# Nanobody variants against bacterial citrate lyase holo-[acyl-carrier protein] synthase

Target sequence: MNGINVTITDMMNCRDRRVSIQNELISKYDKPVLSFCMNIPGPVKTNELIRKAFDSGKAELLKALSAHNITILHTEEFHEPSGDELIMALDAPAEDIKTLATEIEESHPLGRLFDMDVIGTDGMKLSRGTYRKCIICGCQAQECARSRKHSVEELQAKIEELLNQFSI

Starting nanobody (VHH): EVQLVESGGGVVQPGGSLRLSCAASGFTFEFHLSSWVRQAPGKGPEWVSSILDDGGQTLYADSVKGRFTISRDNSKNTLYLQMNSLRPEDTALYYCAKEDASGPNGEIYSSQGTLVTVSS

A model of the two together, with the target as the first chain:
Amino acid sequence: MNGINVTITDMMNCRDRRVSIQNELISKYDKPVLSFCMNIPGPVKTNELIRKAFDSGKAELLKALSAHNITILHTEEFHEPSGDELIMALDAPAEDIKTLATEIEESHPLGRLFDMDVIGTDGMKLSRGTYRKCIICGCQAQECARSRKHSVEELQAKIEELLNQFSI
Amino acid sequence: EVQLVESGGGVVQPGGSLRLSCAASGFTFEFHLSSWVRQAPGKGPEWVSSILDDGGQTLYADSVKGRFTISRDNSKNTLYLQMNSLRPEDTALYYCAKEDASGPNGEIYSSQGTLVTVSS
């Protein structure tokens, strides 16, 4: 995977910023917040191809929000070695936003790489109604990871394959 | 529910050795980095070492390279840090952290920490 290696303390700092922004937006708007990032294994969290996939997921999300007449109250976007990230306060019920986000994750060709979290006004993340699928075999991802059925290198190679196919 | 429990801390003289352990339970392993982090009194967290979830790659901070060794035992779902040639500046609260594969939105799970004191 081509890119800059990050450490877990870099990821902790990124998480702290994200949570701080989420809390600020909930306090200011009293509305749910959507946080979108890419689910990339290993120490490289972004590169040119990953960024293009992120931009495609963002485009699908904005299209879905527009189609449902959901007002975007605030947007923050970051592109750093720690990853590509979008945070939005949205004027809709949290469950409706989560349904839209999950539909994109399930249907987009790269949707298994998308991590679209919805945080309710109580500060709690809404859960998915279905398990995530393994990107290699299509089985339940949690069971595939628990059994260590695929190496990190195999997962990275599969992700690179999907990213290259999508970009071409 | 994900739980991380660490052990192995204590007081040791300079030049000594300690082995830290971190056992994970309730865990879904989807594309994780497992890491050791330390925090000296009055300082921010400092990354020490990382290992990929299958043991394929190890990374070390320059300050510990050649002295510390990260490893894991898949049968026990346990992460280890072998610390050799300890120095007073290694004194810190040591904890393990695991990242799920979701990137910046992903969860980071941390243990509470075990104190390592290196003093004569």

The site on the synthase included a largely nonpolar helix face (Ile8, Met11, Met12), a strand and loop (Cys37 to Lys45), and the stretch around Arg148 and Val152. Numbering is sequential along each chain and follows no antibody scheme. All structures were computed, and each outcome reflects a rating of the predicted interface, not a measurement.

## Round 1: Phe29Ser

Binder Phe29 rested against target Ala145 and Arg148. Compared with the start, the serine variant showed a gain in predicted affinity and became the best design so far. Ser29 made no lasting contact, so the contacts do not explain the gain.

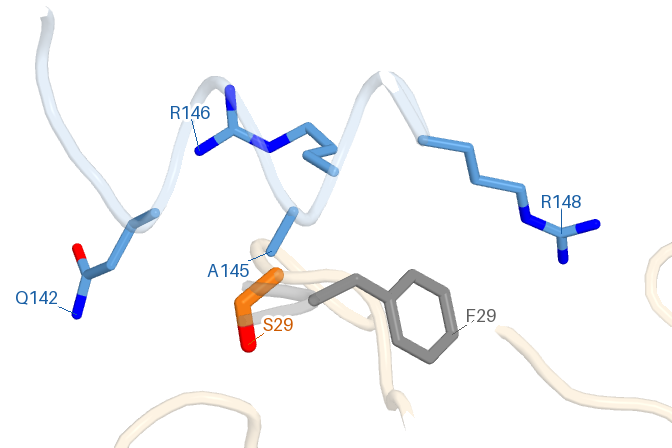
Phe29Ser, with the old side chain gray, the new one orange, and target Gln142, Ala145, Arg146 and Arg148 blue. Only one of the repeated predictions is pictured each time, with dashes for its possible hydrogen bonds; the description keeps to bonds found in a majority of the models.

## Round 2: Leu52Tyr

Binder Leu52 grazed target Gly42, Pro43 and Val152. Tyrosine seemed to hurt predicted binding and was dropped. The complex could not be modelled reliably; perhaps the ring was too bulky for this gap.

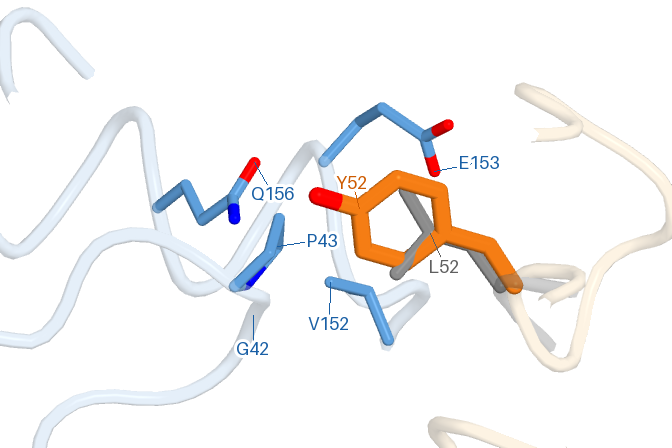
Leu52Tyr with target Gly42, Pro43 and Val152.

## Round 3: Ile108Leu

Binder Ile108 lay against target Ile8, Met11, Met12 and Arg15. Leucine was predicted to be detrimental to binding, so isoleucine stayed. No dependable pose emerged, but the two are isomers, which suggests that shape mattered at this helix.

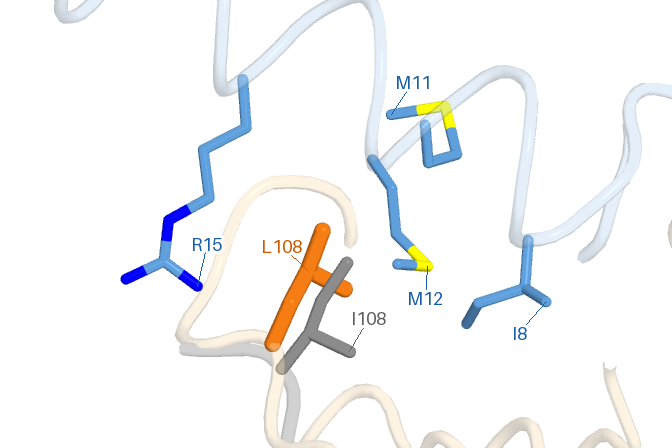
Ile108Leu with target Ile8, Met11, Met12 and Arg15.

## Round 4: Leu52His

Histidine replaced binder Leu52, which lightly touched target Gly42, Pro43 and Val152. According to the model, the change decreased binding, and it was discarded. The binder's placement was uncertain; as with tyrosine, a rigid ring may have fitted poorly.

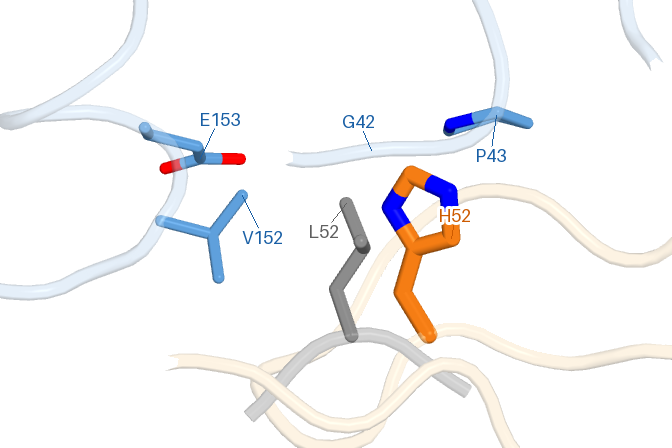
Leu52His with target Gly42, Pro43, Val152 and Glu153.

## Round 5: Ser29Leu

Binder Ser29 had no regular partner on the target. Against the best design so far, the leucine variant showed about the same predicted affinity, and serine stayed. Leu29 only brushed target Ala145, probably too lightly to matter.

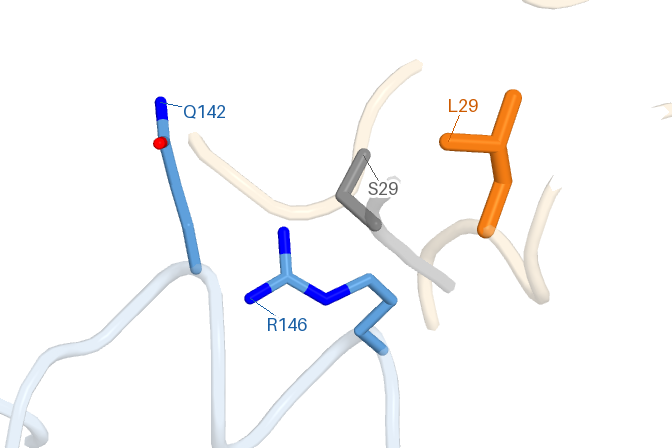
Ser29Leu with target Gln142 and Arg146.

## Round 6: Asn105Glu

Binder Asn105 hydrogen-bonded to target Arg18 and sat against Cys37 and Asp115. Glutamate appeared to weaken modelled binding and was not kept. No reliable structure resulted, though repulsion from target Asp115 and nearby Asp117 is a plausible cause.

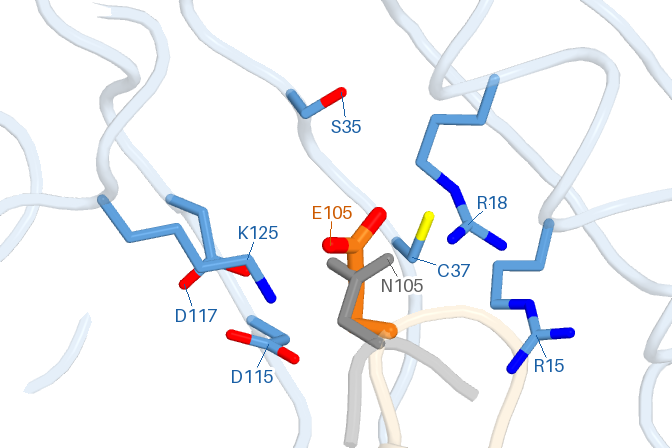
Asn105Glu with target Arg18, Cys37, Asp115 and Asp117.

## Round 7: Leu33Met

Binder Leu33 had no persistent target contact at this stage. Methionine was predicted to benefit binding and was carried forward. Met33 lay against target Pro43, suggesting that a longer, flexible side chain reached the proline ring more easily.

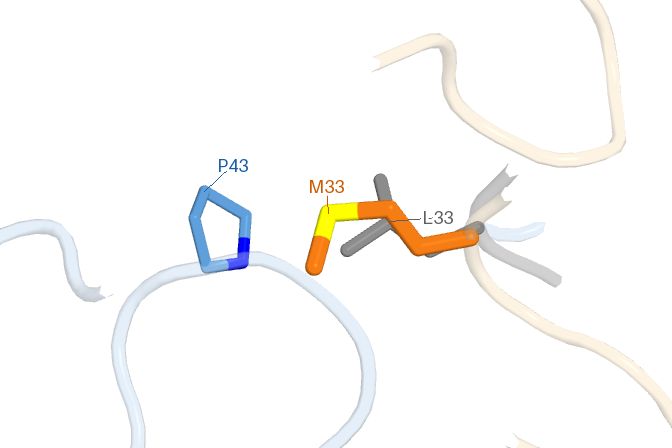
Leu33Met with target Pro43.

## Round 8: Thr28Ala

Binder Thr28 just reached target Gln142. In the model, alanine left binding essentially unaffected, and threonine stayed. The Ala28 backbone hydrogen-bonded to target Arg146, while binder Asn77 lost its hydrogen bond to target Arg148, possibly an even trade.

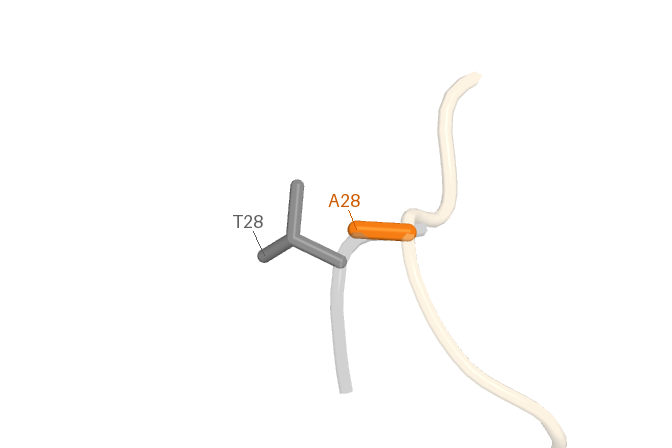
Thr28Ala, with no target residue close enough to draw.

## Round 9: Ser35Thr

Binder Ser35 sat against target Ile8. Relative to the best design so far, the threonine variant showed a large loss of predicted affinity and was dropped. It could not be placed with confidence; there may have been no room for an extra methyl group.

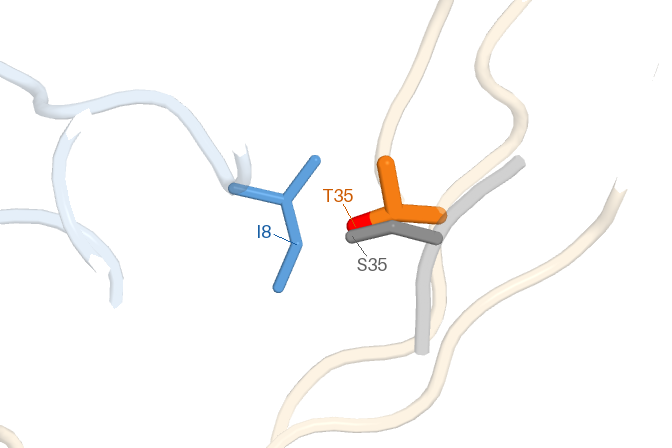
Ser35Thr with target Ile8.

## Round 10: Leu52Val and Ile108Val

Binder Leu52 contacted target Val152, while binder Ile108 met target Ile8, Met11 and Met12 and hydrogen-bonded through its backbone to Arg15. The pair seemed to hurt predicted binding, and neither was kept. Val52 touched target Pro43 and Val152, but Val108 lost target Met11 and the Arg15 bond. Thinner helix packing could be responsible, although neither change was tested alone.

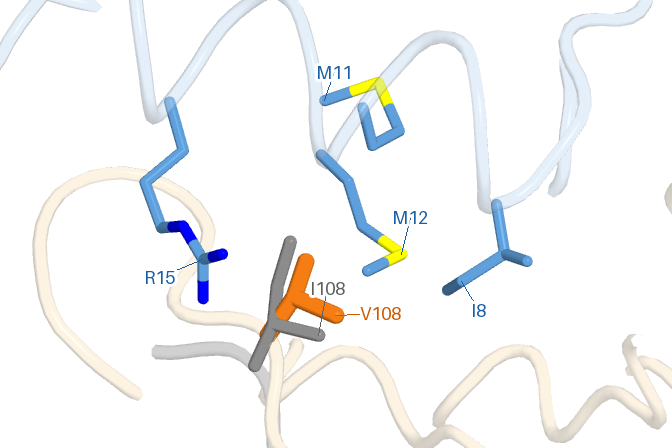
Ile108Val with target Ile8, Met11, Met12 and Arg15.

## Round 11: Glu30Arg and Ser35Glu

Binder Glu30 lay against target Ala145, and binder Ser35 against target Ile8. Together the changes were predicted to be strongly detrimental to binding and were discarded.

Arg30 met target Arg148 and hydrogen-bonded to the His150 backbone; Glu35 met target Thr7 and Ile8, bonding to the latter's backbone. The binder shifted, gaining other contacts but parting its Val37 from target Thr9. Crowding at position 35 would agree with round 9, though Arg30 may have contributed.

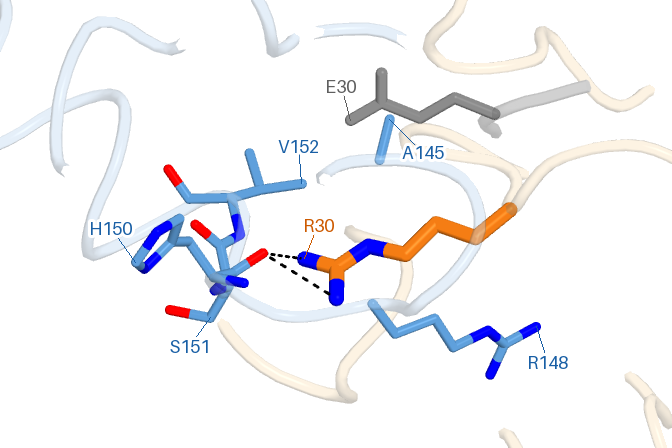
Glu30Arg, with the old binder laid onto the new pose, near target Ala145, Arg148 and His150.

## Round 12: Asp53Phe

Binder Asp53 skimmed target Val152. According to the model, phenylalanine decreased binding, so aspartate stayed. Phe53 leaned on target Arg148, and binder Asn105 added contacts with target Arg18 and Asp117. Losing a negative charge near Arg148 may have outweighed these additions.

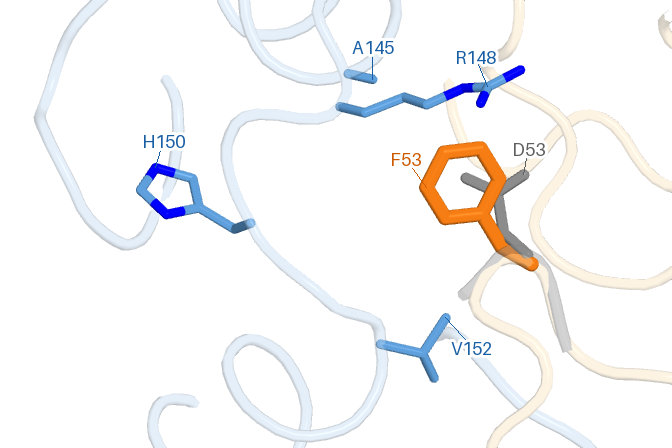
Asp53Phe with target Ala145, Arg148, His150 and Val152.

## Round 13: Glu30Gly and Asp53Glu

Binder Glu30 contacted target Ala145, and binder Asp53 grazed target Val152. The double variant gained predicted affinity over the best design so far and replaced it. Gly30 made only faint contacts, Glu53 formed a salt bridge with target Arg148, and binder Phe27 settled against target Arg146. The charge pairing plausibly helped, but neither change can be credited alone.

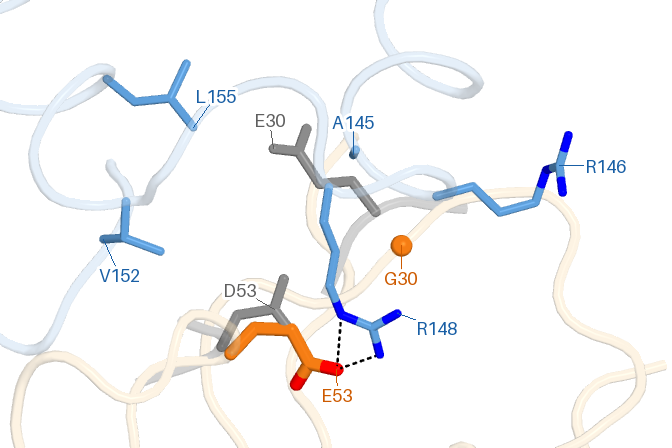
Glu30Gly and Asp53Glu with target Ala145, Arg146, Arg148 and Val152.

## Round 14: Ile108Leu

Binder Ile108 still met target Ile8, Met11 and Met12, with a backbone hydrogen bond to Arg15. Here leucine appeared to hurt predicted binding badly and was dropped. Leu108 kept that bond and leaned on target Arg15 but lost Ile8, while binder Phe27 lost target Arg146. Isoleucine's branching probably matched the helix better.

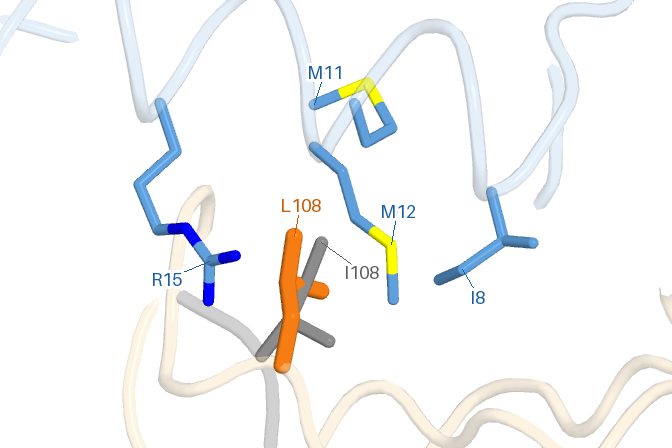
Ile108Leu with target Ile8, Met11, Met12 and Arg15.

## Round 15: Gly56Ser

Binder Gly56 made no sustained target contact. Serine was predicted to be highly beneficial for binding and was kept. Ser56 rested against target Glu153, and the backbone of binder Asn74 gained a hydrogen bond to target Arg148. A small polar side chain may have filled a space that glycine left open.

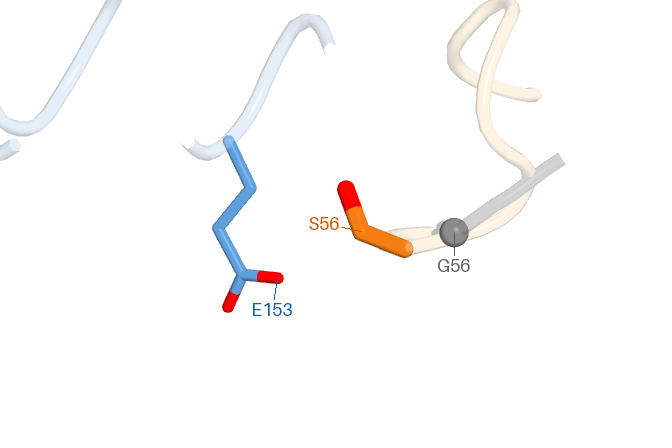
Gly56Ser with target Glu153.

## Round 16: Glu53Asp and Asn105Ser

Binder Glu53 was salt-bridged to target Arg148; binder Asn105 hydrogen-bonded to target Arg18 and Asp115 and touched Cys37 and Asp117. In the model, the pair increased binding, and both were carried forward.

Asp53 retained the salt bridge. Ser105 gave up target Arg18 and Cys37, but hydrogen-bonded to Asp115 through its side chain and to Asp115 and Lys125 through its backbone. Binder Asn74 now bonded to target Arg148 by its side chain instead. A compact hydroxyl may suit the acidic patch, though the two changes were not separated.

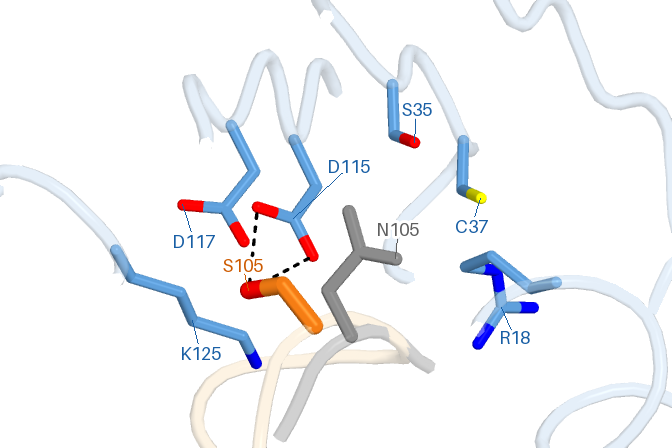
Asn105Ser with target Arg18, Asp115, Asp117 and Lys125.

## Round 17: Asp54Leu and Ala101Val

Binder Asp54 touched target Ser151 and Val152 and hydrogen-bonded to the backbone of Val152 and Glu153, despite the latter's like charge. Binder Ala101 brushed target Asn39 and Ala145. Compared with the best design so far, the double variant showed a large loss of predicted affinity and was discarded.

Leu54 kept only target Ser151, and Val101 made glancing contacts. Binder Phe27 and Thr28 lost target Arg146 and Gln142, respectively. Leucine's inability to make aspartate's hydrogen bonds is a likely cause, but Val101 may have contributed.

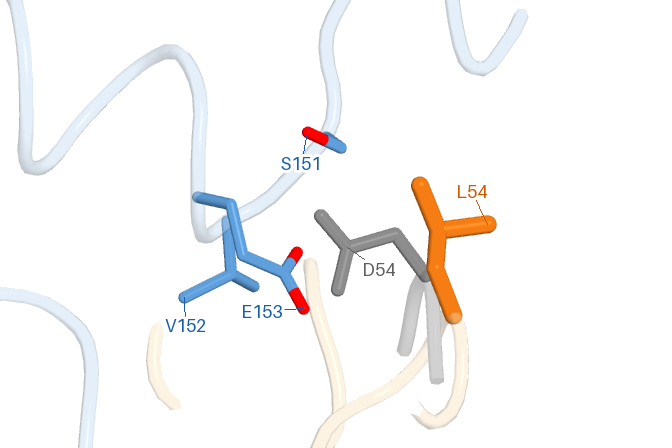
Asp54Leu with target Ser151, Val152 and Glu153.

## The resulting design

The best design overall came from round 16 and differed from the start by Phe29Ser, Glu30Gly, Leu33Met, Gly56Ser and Asn105Ser. Its predicted binding was far better than the start's, and its interface was modelled with confidence.

Final sequence: EVQLVESGGGVVQPGGSLRLSCAASGFTSGFHMSSWVRQAPGKGPEWVSSILDDGSQTLYADSVKGRFTISRDNSKNTLYLQMNSLRPEDTALYYCAKEDASGPSGEIYSSQGTLVTVSS

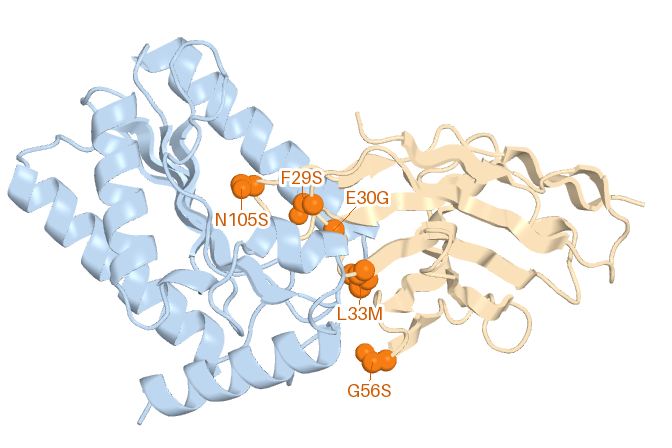
The final complex, with the target pale blue, the binder pale orange and side chains that differ from the start as orange spheres.

## What this target wants from a binder

At the target's Ile8 helix, the predictions favored a close fit from binder Ile108 and a small Ser35. Near target Pro43 and Val152, they favored flexible, nonpolar Met33 and Leu52 on the binder.

The favored polar contacts came from an acidic binder residue 53 facing target Arg148, binder Asp54 bonding to the target backbone, and serines at binder positions 56 and 105 beside target Glu153 and Asp115. Support for Asp54 and Ser105, as for Gly30, came only from paired changes.

On the binder, the predictions argued against phenylalanine at 29 or 53, rings at 52, enlarging 35, a negative charge at 105 and leucine at 108.